Mutations in an antibody Fv modelled against a YgjP-like protein

The target was a YgjP-like metallopeptidase domain-containing protein from Oscillospiraceae, possibly a single domain of it.

Target sequence: MLDFLEEHLPERLRPLLEKARELLPELTRKYAELMGVEYGSVKITSAQKRFGSCSGKNNICYSYILMQYPIEAIEYVVVHELAHTVHHDHSRDFYNLIAEYMPDYKQREKLLKK

Starting Fv sequence: VH: QVQLQESGPGLVAPSQSLSITCTVSGFSLTDASINWVRQPPGKGLEWLGMITYFEDAYYNSALKSRLSISKDNSKSQVFLKMNSLHTDDTARYYCAREKNGRLDYWGQGTTLTVSS VL: DIVLTQSPASLSASVGETVTITCRASGNIGSNRAWYQQKQGKSPQLLVYSTSKLNDGVPSRFSGSGSGTQYSLKINSLQPEDFGSYYCQHRLGITWTFGGGTKLEIK

The predicted pose of the binder on its target:
Amino acid sequence: MLDFLEEHLPERLRPLLEKARELLPELTRKYAELMGVEYGSVKITSAQKRFGSCSGKNNICYSYILMQYPIEAIEYVVVHELAHTVHHDHSRDFYNLIAEYMPDYKQREKLLKK
Amino acid sequence: QVQLQESGPGLVAPSQSLSITCTVSGFSLTDASINWVRQPPGKGLEWLGMITYFEDAYYNSALKSRLSISKDNSKSQVFLKMNSLHTDDTARYYCAREKNGRLDYWGQGTTLTVSS
Amino acid sequence: DIVLTQSPASLSASVGETVTITCRASGNIGSNRAWYQQKQGKSPQLLVYSTSKLNDGVPSRFSGSGSGTQYSLKINSLQPEDFGSYYCQHRLGITWTFGGGTKLEIK
């Protein structure tokens, strides 16, 4: 089976995909270790409406467009999706988990709105 | 087979320093984090600190000023150092492998007695 | 910081009885909860992780449960080899906390 994202991505965007495939799995592994959580798989997608997702089986996807943002924002998305392996909602407990690692998460989230 | 083994000095005088070595086999220190836990005689377990697979160390805040954890990946060894010992540091000291937020393999522990 | 209050501190029970050990947290701790058994003179051993999952080789008479701030270890049909100390544990972020322990003795 061929990787359809890799084959159909405009050439001008290919550096973002390559960077995403290098950076995001390692950041996910690092933050999972720090947070004491387990995750399934990491995949890179072409999603335009959201930067990341976490399935009920804790499989994580990130959009390659995330690579256009500052590292602080990228790290927030990683921690956000990892928090979903513990809390499958956006409750106080979900954000309390994020805040334990990332007290400035609200400032980092604002960076994604640019 | 995953194994961890602690070795240390046994008996140390107050105000001196402790150095305990955890030697591991059956896995690589580049793939796993190692935690240190102690247990005073007749008492419960106390977490001391950890060193991650990517070399960052974290410590129990009450003990942080006296603790240092380091490792040598090529020798499969993790080192716990503690300064300024006092008699209530007398305990059995364990190293343990961390997997997904839990300590799945433990060493046998080594006893430290701090006495004049 | 989250404080774990483990109860009871000491428990006497007969072979064949069912016992329950409880751990209560001062705040919400998620599902990263574990139970360890420590027999006299031995290292702790993992019994239960992720609240209710049994570690490999642990007999099915052990079970973990709980949600929110309270979780429990249940031992059905207590056996002679079950004597020892039991510790609850939680990890959230870099905060590691053990409960104070429960000494389980035969009556």
């Amino acid at each position: 089976m061929l990787d359809f994202l890799e084959e159909h991505l405009p050439e001008r965007l290919r550096p973002l995909l390559e960077k995403a495939r290098e950076l995001l799995p390692e950041l996910t592994r690092k933050y999972a270790e720090l947070m004491g959580v387990e995750y399934g798989s990491v995949k890179i997608t072409s999603a335009q409406k959201r930067f990341g997702s976490c399935s009920g089986k804790n499989n994580i996807c990130y959009s390659y467009i995330l690579m256009q943002y500052p590292i602080e924002a990228i790290e927030y998305v990683v921690v956000h999706e990892l928090a979903h392996t513990v809390h499958h909602d956006h409750s106080r407990d979900f954000y309390n988990l994020i805040a334990e690692y990332m007290p400035d998460y609200k400032q980092r989230e604002k960076l994604l709105k640019k | 087979q995953v194994q961890l083994q602690e070795s240390g000095p046994g008996l140390v005088a107050p105000s001196q320093s402790l150095s305990i070595t955890c030697t591991v086999s059956g896995f690589s220190l580049t793939d796993a984090s190692i935690n240190w836990v102690r247990q005073p005689p007749g008492k419960g377990l106390e977490w001391l600190g950890m060193i991650t697979y990517f070399e960052d160390a974290y410590y129990n805040s009450a003990l942080k000023s006296r603790l240092s954890i380091s490792k040598d990946n090529s020798k499969s060894q993790v080192f716990l150092k503690m300064n300024s010992l006092h008699t209530d540091d007398t305990a059995r000291y364990y190293c343990a492998r961390e997997k997904n937020g839990r300590l799945d393999y433990w060493g046998q522990g080594t006893t430290l007695t701090v006495s004049s | 910081d989250i404080v774990l209050t483990q109860s009871p501190a000491s428990l006497s029970a007969s072979v064949g009885e069912t016992v329950t050990i409880t751990c209560r947290a001062s705040g919400n701790i998620g599902s990263n909860r574990a139970w360890y058994q420590q027999k006299q003179g031995k290292s702790p051993q993992l019994l239960v992780y992720s609240t209710s999952k049994l570690n490999d080789g642990v007999p099915s008479r052990f079970s973990g449960s709980g949600s929110g701030t309270q979780y429990s270890l249940k031992i059905n049909s207590l056996q002679p080899e079950d004597f020892g100390s039991y510790y609850c544990q939680h990890r959230l972020g870099i905060t590691w906390t053990f409960g104070g322990g429960t000494k389980l003795e035969i009556k």

The site comprised helical residues within Glu26–Met35 and Asp93–Tyr101, together with Val86 and the loop residues Gly36–Glu38 and His87. Binder residues are marked HC (heavy chain) or LC (light chain), unmarked residues are the target's, and numbering is sequential along each chain. All structures and binding effects were computed from models of the interface, not measured. Each trial was compared with the reference, the best design so far, initially the starting Fv.

In trial 1, LC G30H and LC N32G together made the Fv bind worse in the prediction. LC Gly30 had grazed Val86 and His87, and LC Asn32 had hydrogen-bonded to the Gly36 backbone. The variant could not be placed reliably, so crowding by histidine and loss of the asparagine's bond both remained possible causes.

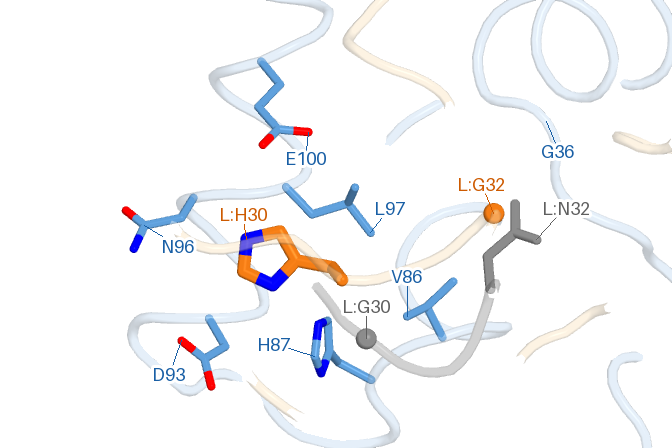
LC G30H and LC N32G near Gly36, Val86 and His87, with old side chains in gray, new ones in orange and target residues in blue. Here and below, any dashes link polar atoms that lie close in one sampled model; the text follows the consensus of the predictions, so the two can differ.

With LC N28S in trial 2, the binder was predicted to hold the target about as firmly. LC Asn28 had hydrogen-bonded to Asp93 and packed against it, whereas the shorter serine only brushed it. This contact apparently contributed little, and the reference was kept.

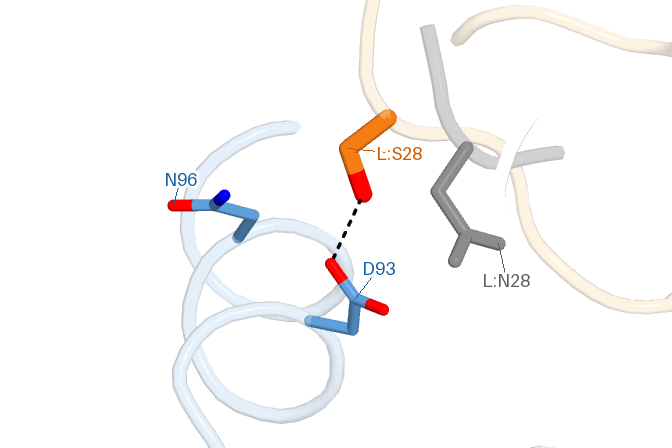
LC N28S with Asp93 and Asn96.

Predicted affinity following LC G93A in trial 3 turned out lower. The backbone of LC Gly93 had hydrogen-bonded to Tyr101, and the variant gave no dependable binding geometry. Glycine allows close approach and unusual backbone angles, either of which an added methyl group may have hindered.

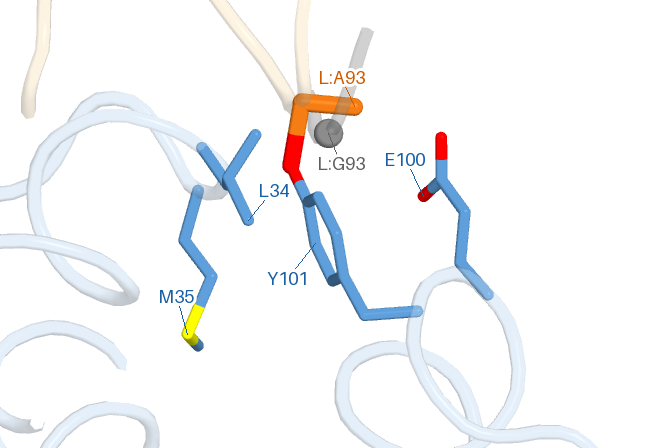
LC G93A with Leu34, Met35, Glu100 and Tyr101.

As a variant of the reference, LC I94Y in trial 4 was a weaker predicted binder. LC Ile94 had also bonded to Tyr101 through its backbone. The modelled complex became uncertain, but tyrosine could in principle make the same bond, suggesting a problem with side-chain size or shape.

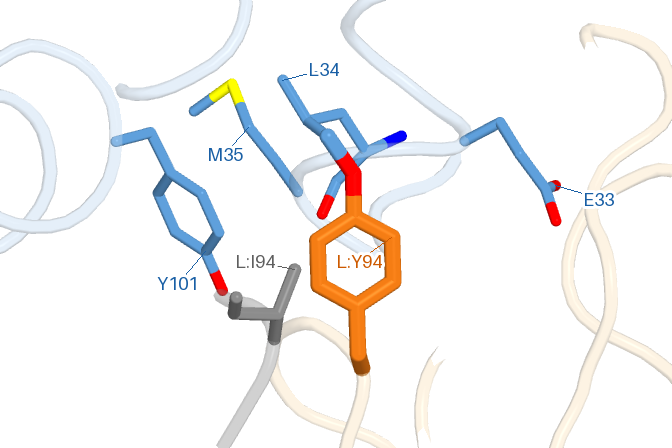
LC I94Y with Glu33, Leu34, Met35 and Tyr101.

In trial 5, LC I94W made predicted binding worse. Tryptophan left the orientation unresolved, with no assurance that the backbone bond to Tyr101 survived. Taken together, the two substitutions suggested that this position suited a compact aliphatic side chain better than an aromatic ring.

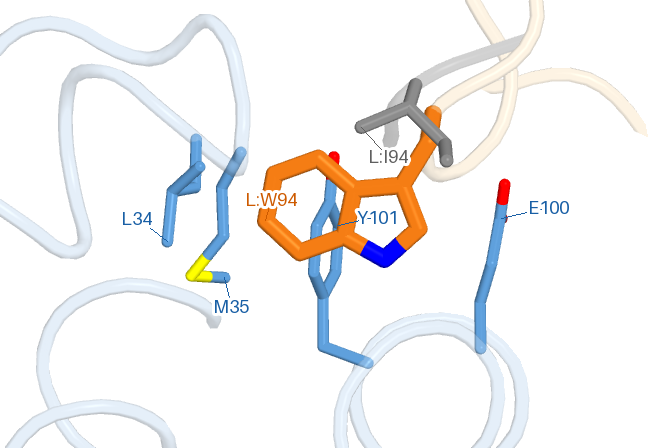
LC I94W laid onto the earlier design's pose, with Leu34, Met35, Glu100 and Tyr101.

With HC Y53F and LC L92F in trial 6, the binder held the target less firmly in the model. HC Tyr53 had lain against Arg29 and Glu33 and hydrogen-bonded to the Lys30 backbone, while LC Leu92 had only skimmed Leu97, Glu100 and Tyr101. No trustworthy arrangement emerged, and removal of the hydroxyl could not be separated from the added light-chain bulk.

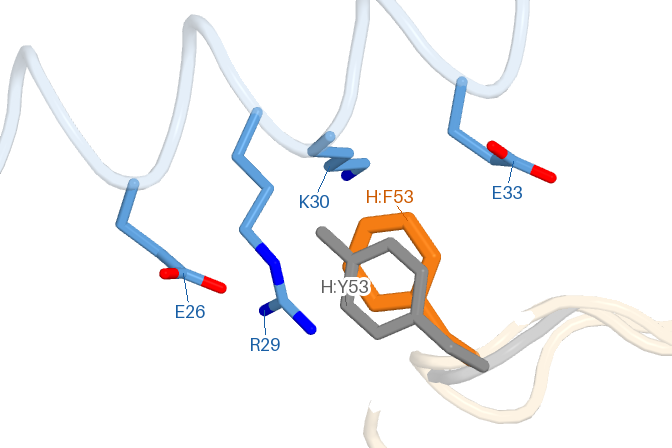
HC Y53F with Glu26, Arg29, Lys30 and Glu33.

Computed affinity following HC Y58D in trial 7 was lower. HC Tyr58 had rested on Leu34, and the variant had no well-defined placement. A short, charged aspartate was probably a poor substitute for a ring covering this hydrophobic side chain. The starting Fv remained the reference.

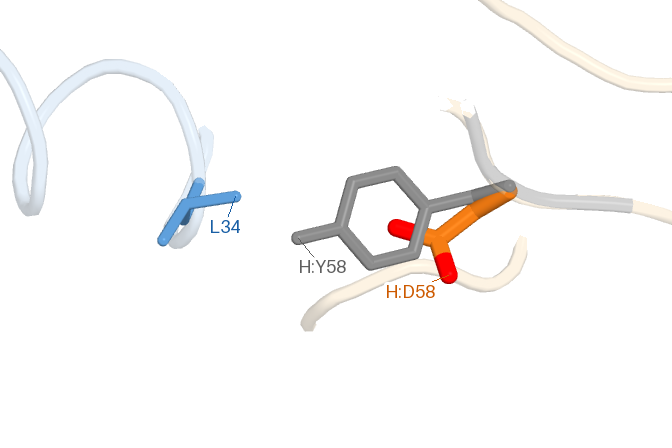
HC Y58D laid onto the earlier design's pose, with Leu34.

HC E98Q in trial 8 was predicted to be a far stronger binder than the reference. HC Glu98, in CDR-H3, had placed its negative charge close to that of Glu33. Glutamine instead packed against Glu33 and hydrogen-bonded to its backbone, and LC Ile94 gained packing with Leu34. Replacing a repelling carboxylate with a similarly sized hydrogen-bond donor probably explained the gain. This variant became the reference.

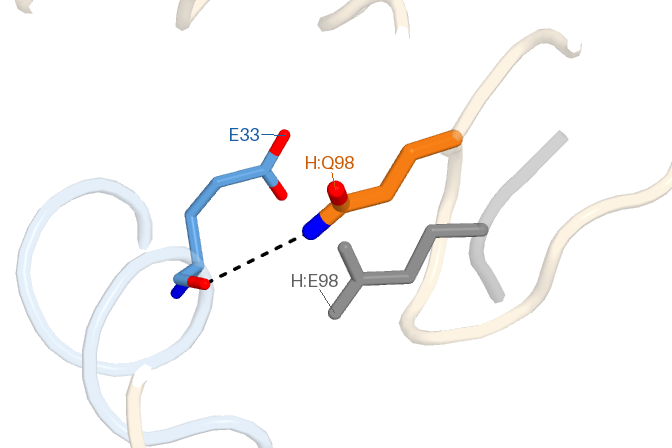
HC E98Q with Glu33.

In trial 9, LC G30V and LC R91K together made the Fv bind far better in the prediction. Where LC Gly30 had scarcely reached Val86, valine packed against Asp93, Asn96 and Leu97, and its backbone hydrogen-bonded to His87. LC Arg91 had bonded to the backbones of Glu33 and Leu34 and lain against Gly36. Lysine kept the Leu34 and Gly36 contacts, gave up the Glu33 bond and added packing with Met35.

Elsewhere, LC Asn32 exchanged its Gly36 bond for packing with Val86, LC Trp96 settled against Gly36, and HC Tyr53 lost a hydrogen bond to Glu26. Closer packing may have outweighed the lost bonds, although neither mutation could be credited alone. Both were carried into the new reference.

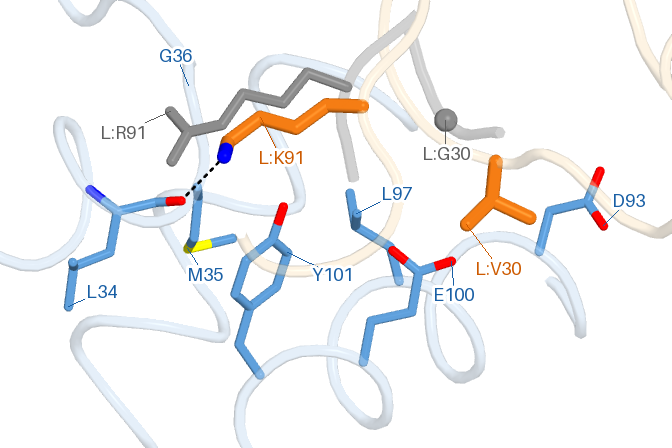
LC R91K and LC G30V, with the old binder laid onto the new pose, near Leu34, Met35, Gly36, Asp93 and Leu97.

With HC F54G and HC N100D in trial 10, the binder was predicted to hold the target far less firmly. HC Phe54 had covered Lys30, Glu33 and Leu34, and HC Asn100 had packed against Glu38. The variant's position was uncertain. Glycine removed a broad nonpolar surface and aspartate may have repelled Glu38, but their separate effects were unknown.

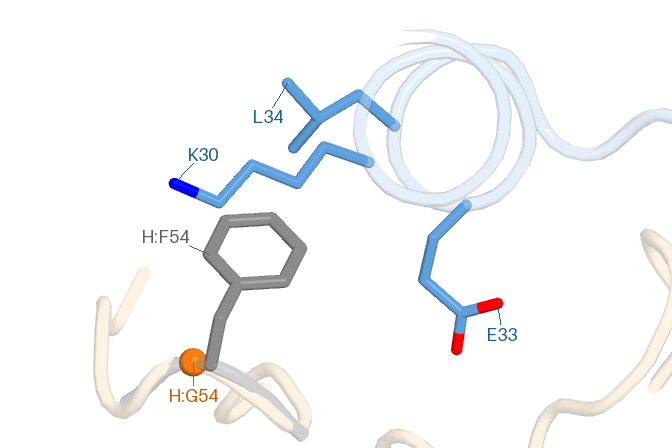
HC F54G laid onto the earlier design's pose, with Lys30, Glu33 and Leu34.

Predicted affinity following HC Y53D in trial 11 turned out far lower. HC Tyr53 had spanned Arg29, Lys30 and Glu33 while bonding to the Lys30 backbone, and the variant found no reliable fit. Despite the basic residues nearby, aspartate probably lacked the reach and surface of tyrosine and may have been repelled by Glu33.

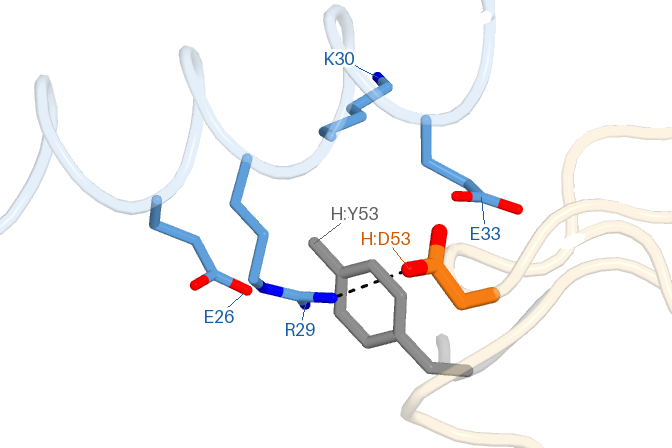
HC Y53D with Glu26, Arg29, Lys30 and Glu33.

In trial 12, the variant carrying HC T30D and LC Y49R was about as effective a predicted binder as the reference. HC Thr30 and the framework residue LC Tyr49 had made only glancing contact with Arg29 and Glu38, respectively. The aspartate's backbone now hydrogen-bonded to Arg29, the arginine formed a salt bridge with Glu38, and HC Tyr53 regained its Glu26 bond. These contacts did not explain the lack of improvement, and neither mutation was retained.

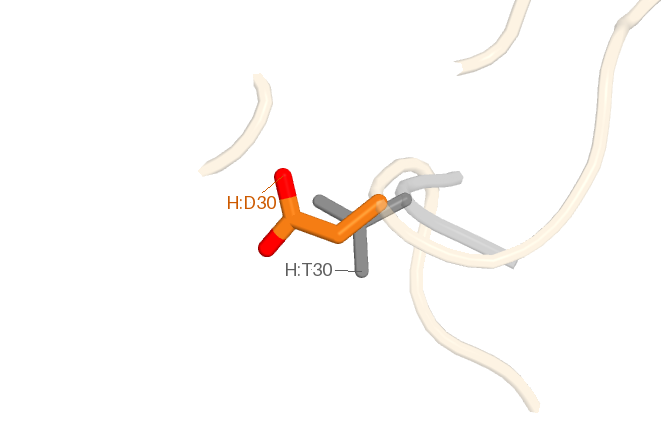
HC T30D, with no target residue close enough to be drawn.

In trial 13, HC T52L made predicted binding better. HC Thr52 had been at the edge of contact with Leu34, whereas the longer, nonpolar leucine packed against it. This hydrophobic pairing apparently outweighed the loss of the HC Ser33 backbone bond to Glu33 and of packing by HC Phe54 on Leu34 and LC Trp96 on Gly36. The variant became the reference.

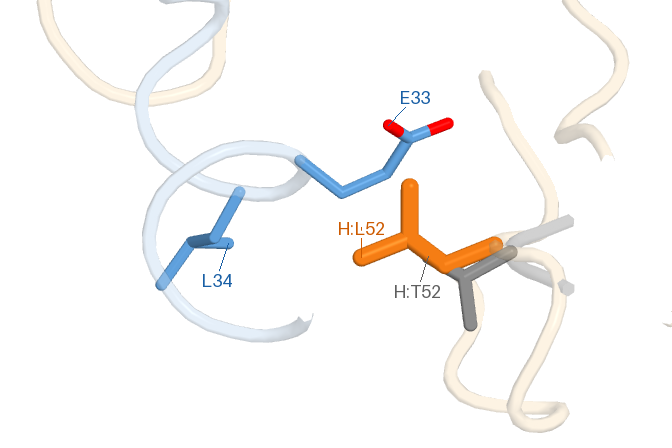
HC T52L with Glu33 and Leu34.

With LC L92S in trial 14, the modelled binder held the target about as firmly. Leucine and serine both made only marginal contact with Glu100, suggesting that the leucine side chain supplied little binding. The reference was unchanged.

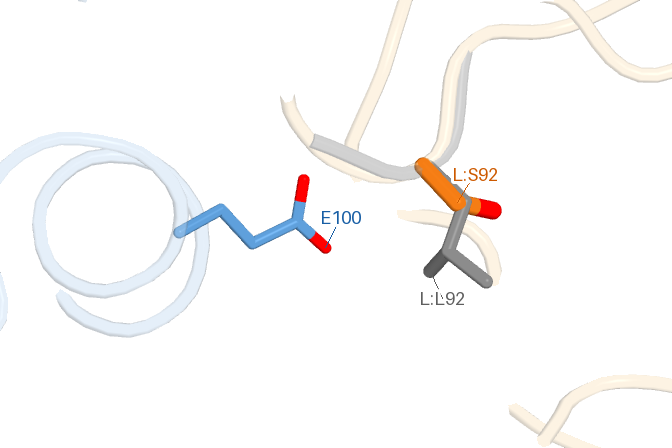
LC L92S with Glu100.

Computed affinity following HC R102F in trial 15 was far lower. HC Arg102 had formed a salt bridge with Glu38, whereas phenylalanine made no consistent target contact. The salt bridge from HC Asp31 to Arg29, the packing of HC Gln98 on Glu33 and the LC Val30 bond to His87 also disappeared. New contacts from LC Val30 to Val86 and from LC Asn32 to the Gly36 backbone did not compensate. The arginine's charge pairing may therefore have steadied the wider interface.

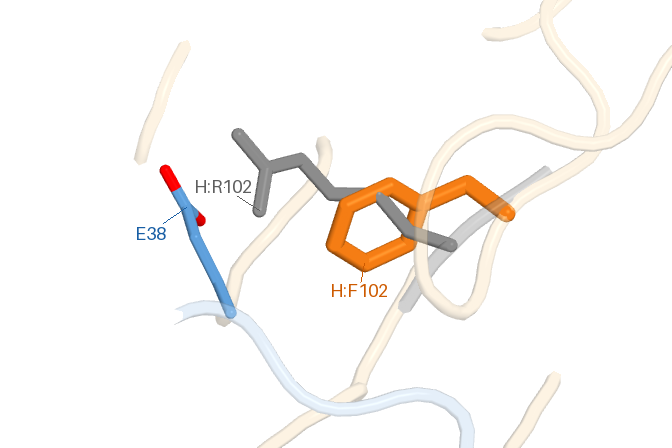
HC R102F with Glu38.

The best design overall came from trial 13 and carried HC T52L, HC E98Q, LC G30V and LC R91K. It had a confidently modelled interface and was predicted to bind far better than the starting Fv.

Final Fv sequence: VH: QVQLQESGPGLVAPSQSLSITCTVSGFSLTDASINWVRQPPGKGLEWLGMILYFEDAYYNSALKSRLSISKDNSKSQVFLKMNSLHTDDTARYYCARQKNGRLDYWGQGTTLTVSS VL: DIVLTQSPASLSASVGETVTITCRASGNIVSNRAWYQQKQGKSPQLLVYSTSKLNDGVPSRFSGSGSGTQYSLKINSLQPEDFGSYYCQHKLGITWTFGGGTKLEIK

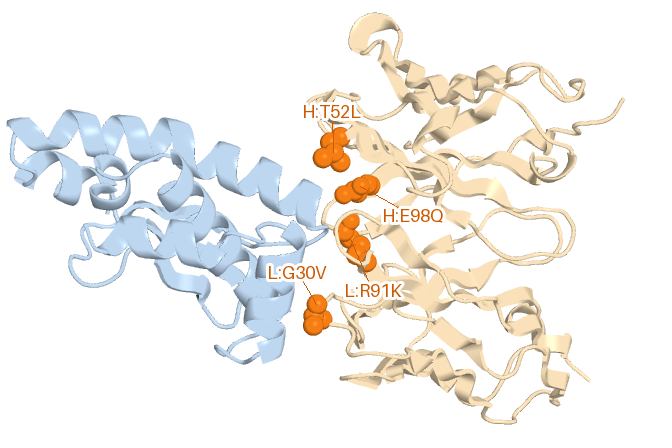
The final complex, with the target in pale blue, the binder in pale orange and side chains differing from the start as orange spheres.

Overall, the predictions favored a neutral hydrogen-bond donor beside Glu33 (HC Gln98), a positive charge facing Glu38 (HC Arg102) and nonpolar cover over Leu34 (HC Leu52, HC Tyr58 and LC Ile94). They also favored tyrosine at HC position 53, lying across Arg29, Lys30 and Glu33, and glycine at LC position 93, whose backbone bonded to Glu100 and Tyr101. LC Val30 against Asp93, Asn96 and Leu97 and LC Lys91 against Met35 and Gly36 were supported only as a pair. HC Asp31, HC Phe54 and HC Asn100 contacted Arg29, Lys30 and Glu38, respectively, but were never tested alone, while LC positions 28 and 92 tolerated serine.

The predictions argued against an acid beside Glu33, aspartate in place of either HC Tyr53 or HC Tyr58, alanine at LC position 93, large aromatics at LC position 94 and loss of the arginine paired with Glu38. Extra polar contacts to Arg29 and Glu38, which already had partners, brought no clear predicted benefit.